# Minibinder interface review: a Piscirickettsia death-on-curing toxin

The target is a type II toxin-antitoxin system death-on-curing family toxin from Piscirickettsia, possibly a single domain of it.

Target sequence: MIWINKLIVLQAHDTMIMQFGGSYGIRDEGLLESALIQPQQAFHYKEPKPDLYDLAAKYAYHLVKNHAFIDGNKRTALSTCLAFLEINGINTNYKEPALFYAIKELAASTITEFEFSSFLKAKNSTN

Starting binder: KKKKKKDEDEEEEEEEEEREAEQYEALYRILRPAFRALLDAKKALDARGDGESSEERQEFAVEAFKKRLEEAAERARAAREAEQRRRRRRQ

The two are predicted to dock like this:
Amino acid sequence: MIWINKLIVLQAHDTMIMQFGGSYGIRDEGLLESALIQPQQAFHYKEPKPDLYDLAAKYAYHLVKNHAFIDGNKRTALSTCLAFLEINGINTNYKEPALFYAIKELAASTITEFEFSSFLKAKNSTN
Amino acid sequence: KKKKKKDEDEEEEEEEEEREAEQYEALYRILRPAFRALLDAKKALDARGDGESSEERQEFAVEAFKKRLEEAAERARAAREAEQRRRRRRQ
């Protein structure tokens, strides 16, 4: 299992800001680090063991909820979530409007982390 | 008047959401080659054997990701500039 580290997240975030605008910066580095450890802790302690989609959803949930960056929290959360799936051998193929709306609903708490995980698994057309 | 103002605000929100959704599509296109670089870097390191250098493995993967991400972002920027030139010529 390959876990997403802070350096990869920061590189993705910097590129998003450079490409699409917004303010650079981490509002709270401790909240960023806390978000990134949550999938590892769940994998080691939860029963039954979370699958790859559950772990990816946990990245997205904690990154968007912890709001560690000044701008780009939703985009960073989604990017990290997809990077985790890809680096662990899951090819992703999602319709982009659906991904945008799903992460927006997750951020607004109109869907749960579990519902977001179910979305990721059900809507990946490479499955 | 107030109702008409409210309708215009709703249209602006819908247009902004559509622009944001397009940004996510463009972001995904930029990120996919970088994700592939992460996977390829891990496969290459695993094929050579693990060793004690997990920190070196992380640094290699981060550098591969960064390089591929910069290349994809530059191509996306060039494509947007070309599209902007085409739109100006049609005006």

All structures and effects on binding described here are computed, not measured.

## The Met16 patch and the Asn5 end

In step 1, the predicted affinity conferred by the binder swaps Leu27Met/Glu59Ala/Arg77Lys far exceeds that of the starting design. In helix 1, Met27 keeps leucine's contacts with the target's Met16, Phe20 and Arg75 and also reaches Leu78. Neither new residue in helix 2 holds a steady contact, so the longer, flexible methionine is the likeliest contributor, though it is not tested alone. This design becomes the reference, the best so far and the base for further swaps.

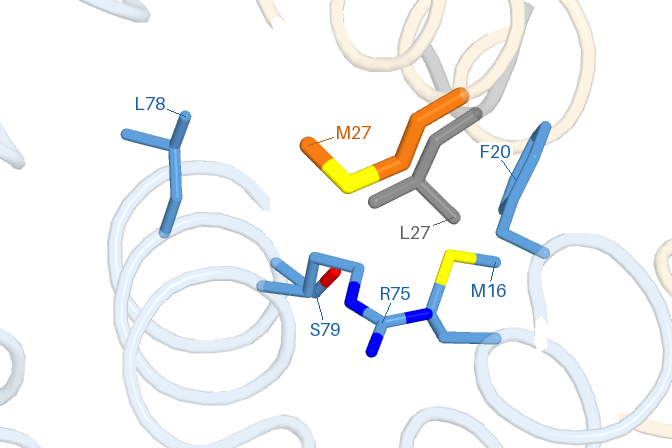
Leu27Met, with the old side chain in gray, the new one in orange, and target residues Met16, Phe20, Arg75, Leu78 and Ser79 in blue. Dashes in these pictures mark polar contacts in a single prediction; only those that persist from model to model count as bonds in the text.

If Ala61Ile/Val62Thr is applied in step 2, binding is expected to go up. Thr62 preserves valine's packing against the target's Leu7 and Ile8 and adds a hydrogen bond to Asn5, so a small, branched polar residue seems to suit this mixed surface. Ile61 only grazes the target's Ile8 and Ile87. Both swaps enter the reference.

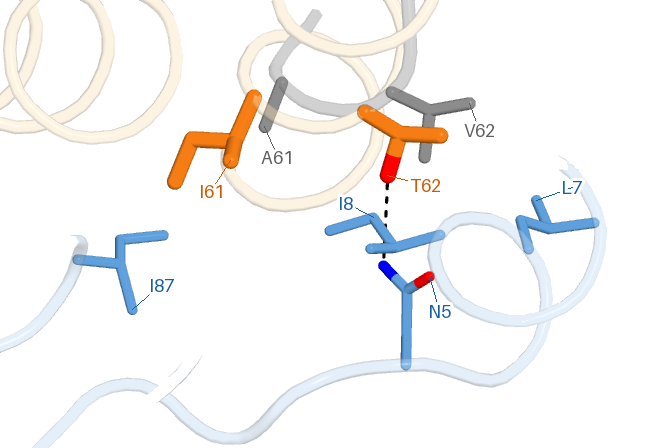
Val62Thr and Ala61Ile beside target residues Asn5, Leu7, Ile8 and Ile87.

## The Phe100 face and the helix 2 flank

On the prediction for step 3, Tyr24Trp/Leu31Val would make binding much weaker. The binder's Tyr24 lies against the target's Arg75, Leu78, Phe100 and Ile103, while tryptophan retains only Leu78 and Phe100. Val31 scarcely reaches the target's Met16 and Ser79, which leucine covers. A ring too bulky and a side chain too short may both contribute, and neither is kept.

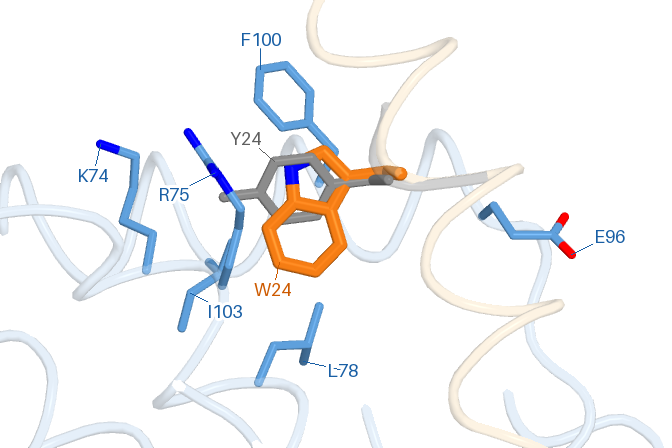
Tyr24Trp among target residues Lys74, Arg75, Leu78, Phe100 and Ile103.

The modelled affinity with Ala26Met/Thr62Trp, step 4, roughly equals that of the reference, which stays. Met26 meets the target's Phe20 just as alanine does. Trp62 gives up the target's Asn5 and Leu7, keeps Ile8, and spreads over Ile2, Ile4, Ala83 and Ile87. The binder's Leu31, Leu38 and Lys42 each shed contact, perhaps cancelling the extra burial.

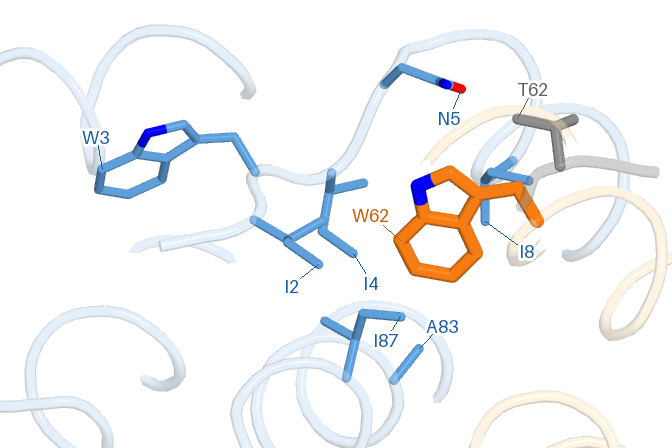
Thr62Trp with target residues Ile2, Ile4, Asn5, Ile8, Ala83 and Ile87.

With Arg32His/Ala73Tyr/Lys77Arg applied in step 5, predicted binding goes down. Tyr73 covers the target's Thr15, Met18 and Gln19, but the hydrogen bond from the binder's backbone to Gln19 disappears, possibly because the ring prevents a close approach. His32, like the arginine before it, makes only glancing contact, and Arg77 makes no lasting one. The set is dropped.

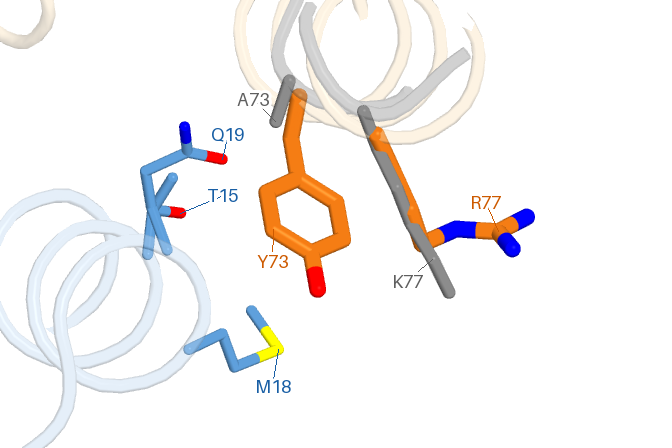
Ala73Tyr and Lys77Arg near target residues Thr15, Met18 and Gln19.

Step 6, Tyr28Ala/Ile30Phe/Leu69Met, is predicted to make binding far weaker and is discarded. The binder's Tyr28 touches the target's Leu82, Tyr94, Glu96 and Leu99 and hydrogen-bonds to Thr92 and Asn93, whereas alanine reaches only Glu96. Phe30 adds the target's Thr15, and Met69 keeps leucine's partners. Lost hydrophobic bulk at position 28 is a plausible cause, although the binder's Ala73 also loses its bond to the target's Gln19.

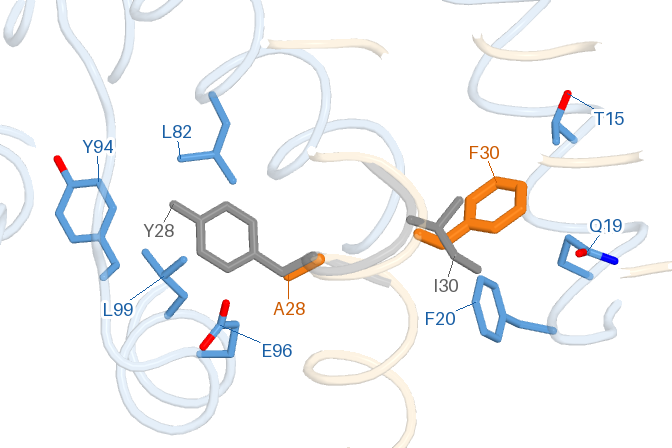
Tyr28Ala and Ile30Phe with target residues Thr15, Gln19, Phe20, Leu82, Tyr94, Glu96 and Leu99.

## The Leu82 surface and neighbouring helices

The computed affinity conferred by Ala26Lys/Ile30Phe/Phe35Met in step 7 trails that of the reference. Met35 retains the target's Leu82, Ala83 and Glu86 and adds Ser79, and Phe30 extends to Thr15 and Met16. However, Lys26 hardly meets the target's Phe20, and the binder's Tyr24 and Met27 lose the target's Ile103 and Leu78, respectively. The new side chains may shift helix 1 from its seat, and none carries forward.

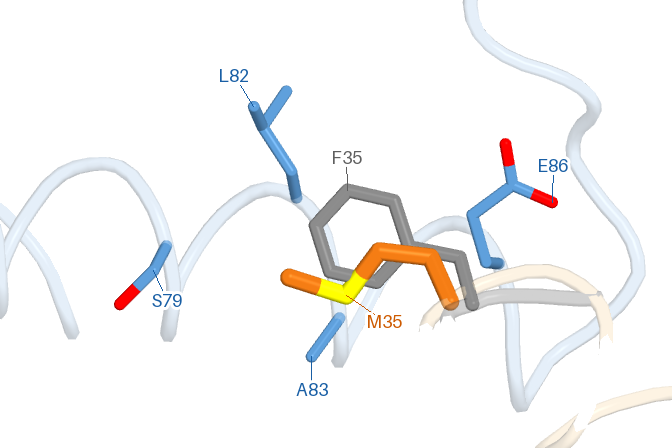
Phe35Met against target residues Ser79, Leu82, Ala83 and Glu86.

If the binder takes Phe35Val/Lys42Phe in step 8, modelled binding falls sharply. Val35 no longer reaches the target's Leu82, and Phe42 keeps Ile2 but loses Ile87. The binder's Leu38 also leaves the target's Ala83. Valine is probably too short to replace the ring, and it favors helices less. The reference stands.

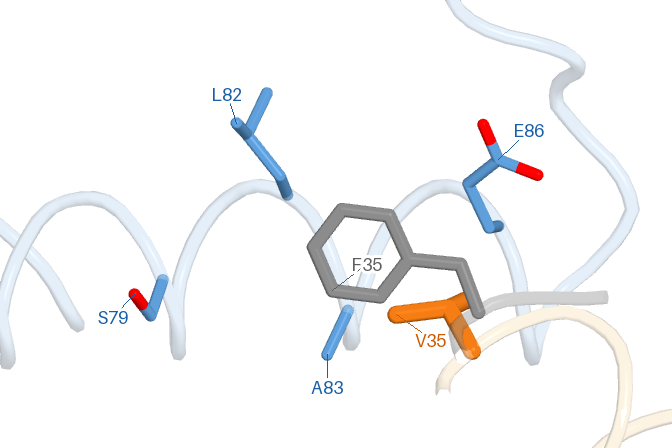
Phe35Val beside target residues Ser79, Leu82, Ala83 and Glu86.

On the prediction for step 9, Tyr24Phe/Lys42Met would make binding much weaker, so it is set aside. The local contacts do not explain this, since both residues keep their partners and Phe24 adds the target's Lys74. Elsewhere, the binder's Glu17 loses its salt bridge to the target's Lys104. The missing hydroxyl is one suspect: Tyr24 hydrogen-bonds to the target's Arg75 backbone in the starting model, though that bond is not evident in the current reference.

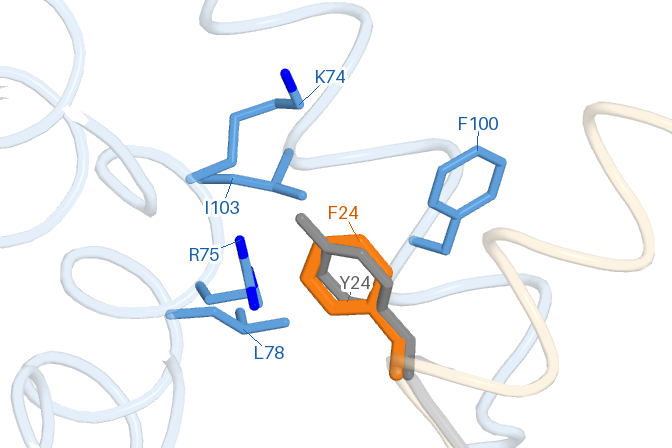
Tyr24Phe among target residues Lys74, Arg75, Leu78, Phe100 and Ile103.

The predicted affinity with Phe35Pro/Leu39Gln, step 10, falls far below that of the reference. The variant cannot be placed reliably on the target, so its contacts are unknown. Proline removes the ring covering the target's Leu82, Ala83 and Glu86 and probably disrupts helix 1. The original Leu39 only brushes the target's Glu86 and Ile87, making its replacement the lesser suspect. Neither swap is kept.

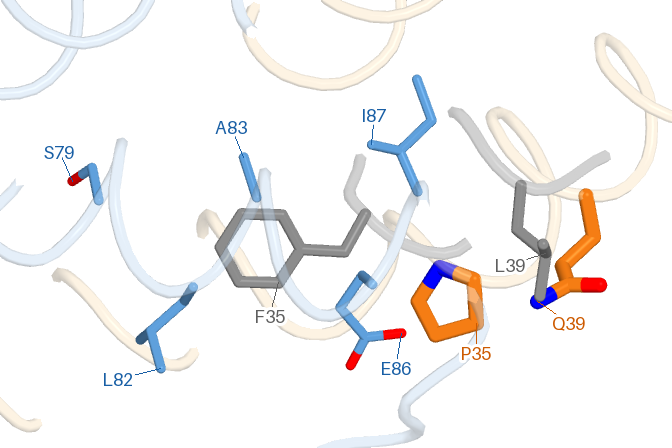
Phe35Pro and Leu39Gln laid onto the earlier design's pose, near target residues Leu82, Ala83, Glu86 and Ile87.

Applying Met27Phe/Arg36Val in step 11 is expected to lower binding. Phe27 keeps the target's Met16 and Phe20 but exchanges Arg75 and Leu78 for Ala12, suggesting that a rigid ring cannot follow methionine's path. Val36 forfeits arginine's salt bridge to the target's Glu86 and hydrogen bond to Asn91. Either loss could matter, and the reference is unchanged.

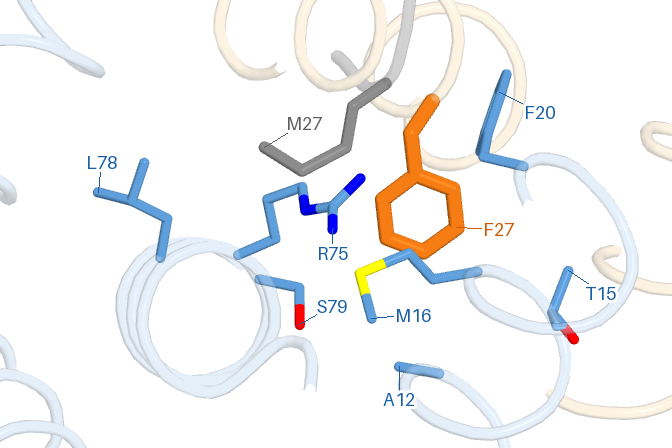
Met27Phe with target residues Ala12, Met16, Phe20, Arg75 and Leu78.

In step 12, Glu25Leu/Arg36Tyr/Phe65Val would make predicted binding far weaker, and it too is dropped. No trustworthy binding arrangement emerges, so only the old contacts offer clues. In helix 2, Phe65 covers the target's Ile8, Gln11 and Ala12, a span valine is unlikely to fill. The set also removes the binder's salt bridge to the target's Glu86 from position 36 and changes the residue facing Glu96.

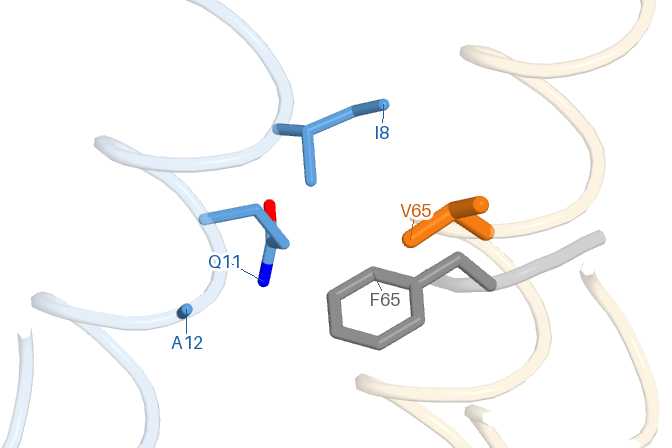
Phe65Val beside target residues Ile8, Gln11 and Ala12.

## The Leu99 side and the polar rim

The modelled affinity conferred by Tyr28Ile/Lys66Arg in step 13 exceeds that of the reference. Ile28 keeps only the target's Leu99 and gives up all of tyrosine's hydrogen bonds, while Arg66 meets Gln11 as lysine does. Elsewhere, the binder's Arg32 gains a salt bridge to the target's Glu86, and the binder's Glu17 settles against the target's Phe100 and Tyr101. A compact hydrophobic residue may let helix 1 seat better while still covering Leu99, which alanine misses. Both swaps join the reference.

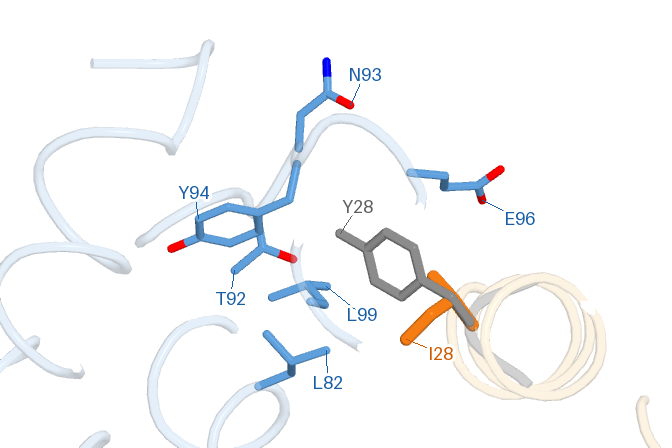
Tyr28Ile with target residues Leu82, Thr92, Asn93, Tyr94, Glu96 and Leu99.

If Leu38Ile/Gln58Gly/Ala73Gly is applied in step 14, computed binding goes down. Ile38 keeps the target's Ile87 but trades Ala83 for Glu86. Gly58 loses glutamine's hydrogen bonds to the target's Trp3 backbone and Asn5, and Gly73 loses the backbone bond to Gln19. The glycines may also loosen helix 2, and the set is not retained.

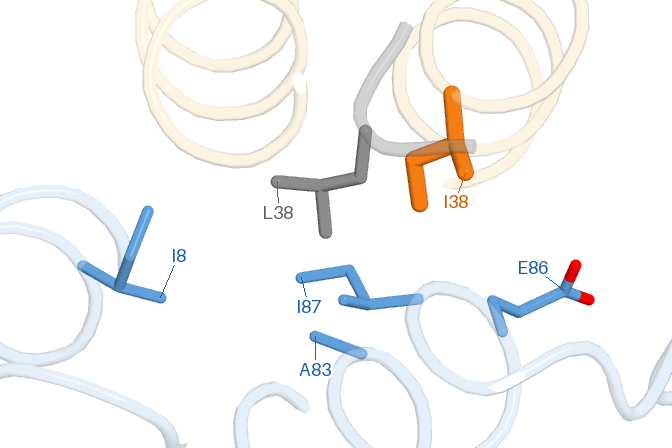
Leu38Ile near target residues Ile8, Ala83, Glu86 and Ile87.

On the prediction for step 15, Leu39Lys/Arg80Asn would leave binding about the same. Lys39 turns a marginal contact into a salt bridge with the target's Glu86 and a hydrogen bond to Asn91, while Asn80 loses arginine's hydrogen bond to the target's Gln19. These changes may offset each other, or such rim bonds may be worth little. The reference stays.

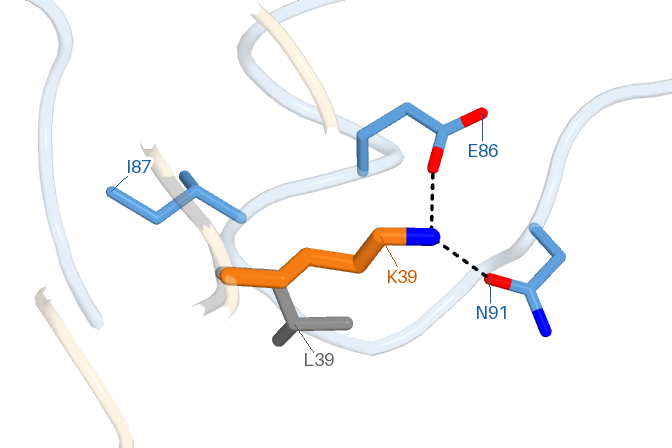
Leu39Lys beside target residues Glu86, Ile87 and Asn91.

The expected affinity with Gln23Glu/Glu25Ala, step 16, about matches that of the reference. Glu23 adds a salt bridge to the target's Arg75, and Ala25 removes a negative charge beside the target's Glu96. However, the binder's Met27 loses the target's Leu78, and Arg32 of the binder loses its bridge to the target's Glu86. Better charge pairing seems to be offset nearby, and the pair is not adopted.

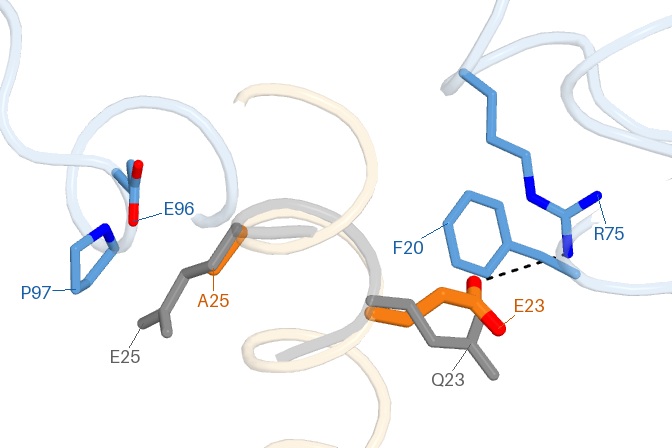
Gln23Glu and Glu25Ala with target residues Phe20, Arg75, Glu96 and Pro97.

With Ala21Leu/Glu25Ala/Glu70Gly applied in step 17, predicted binding stays essentially flat. Leu21 adds the target's Pro97 to alanine's contact with Phe100, and position 70 has no stable partner before or after. Ala25 again relieves the like-charge pairing, and again the binder's Arg32 loses its salt bridge, which may cancel any benefit. The reference is retained.

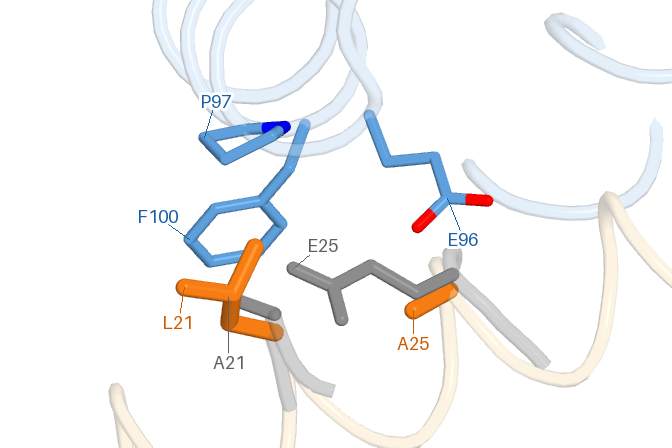
Ala21Leu and Glu25Ala near target residues Glu96, Pro97 and Phe100.

## The complete interface

The best design is the one from step 13, carrying Leu27Met/Tyr28Ile/Glu59Ala/Ala61Ile/Val62Thr/Lys66Arg/Arg77Lys. Its interface is modelled with confidence, and its predicted binding is far stronger than that of the start.

Final binder: KKKKKKDEDEEEEEEEEEREAEQYEAMIRILRPAFRALLDAKKALDARGDGESSEERQAFITEAFRKRLEEAAERAKAAREAEQRRRRRRQ

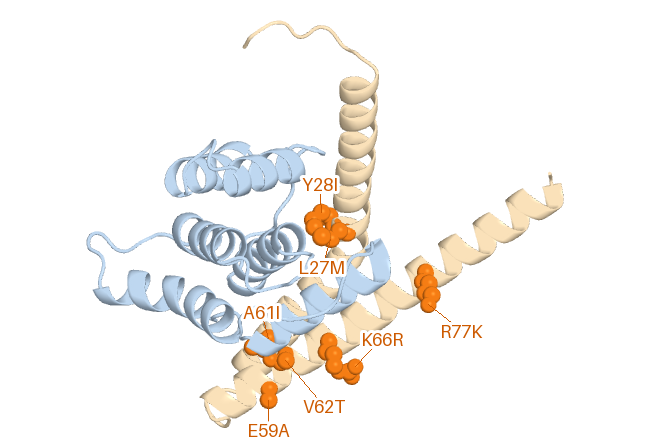
The final complex, with the target in pale blue, the binder in pale orange, and side chains that differ from the start as orange spheres.

## What the target wants

Every step combines swaps, so preferences at single positions are inferred. The predictions favor a hydrophobic stripe along binder helix 1. It needs tyrosine at 24 against the target's Arg75, Leu78, Phe100 and Ile103, flexible methionine at 27 reaching from Met16 to Leu78, and compact isoleucine at 28 on Leu99. The binder's Ile30, Leu31, Phe35 and Leu38 continue the stripe over the target's Phe20, Ser79, Leu82 and Ile87.

In helix 2, the predictions favor Phe65 over the target's Ile8 and Ala12, polar Gln58 and Thr62 bonding to the target's Asn5, and alanine at 73 beside the target's Gln19. Tryptophan at 62 appears tolerated. Basic binder residues suit the target's Glu86, and the binder's Glu17 complements the target's Lys104, but additional rim salt bridges bring no clear gain in the combinations tried.

The models argue against replacing the binder's Tyr24, even with another aromatic residue, against phenylalanine at 27 or 30, and against shrinking 28 to alanine or 31, 35 or 65 to valine. Proline or glycine at contacting helix positions is also best avoided. Overall, the predictions favor side chains that fit without displacing their neighbours over those that simply touch more of the target.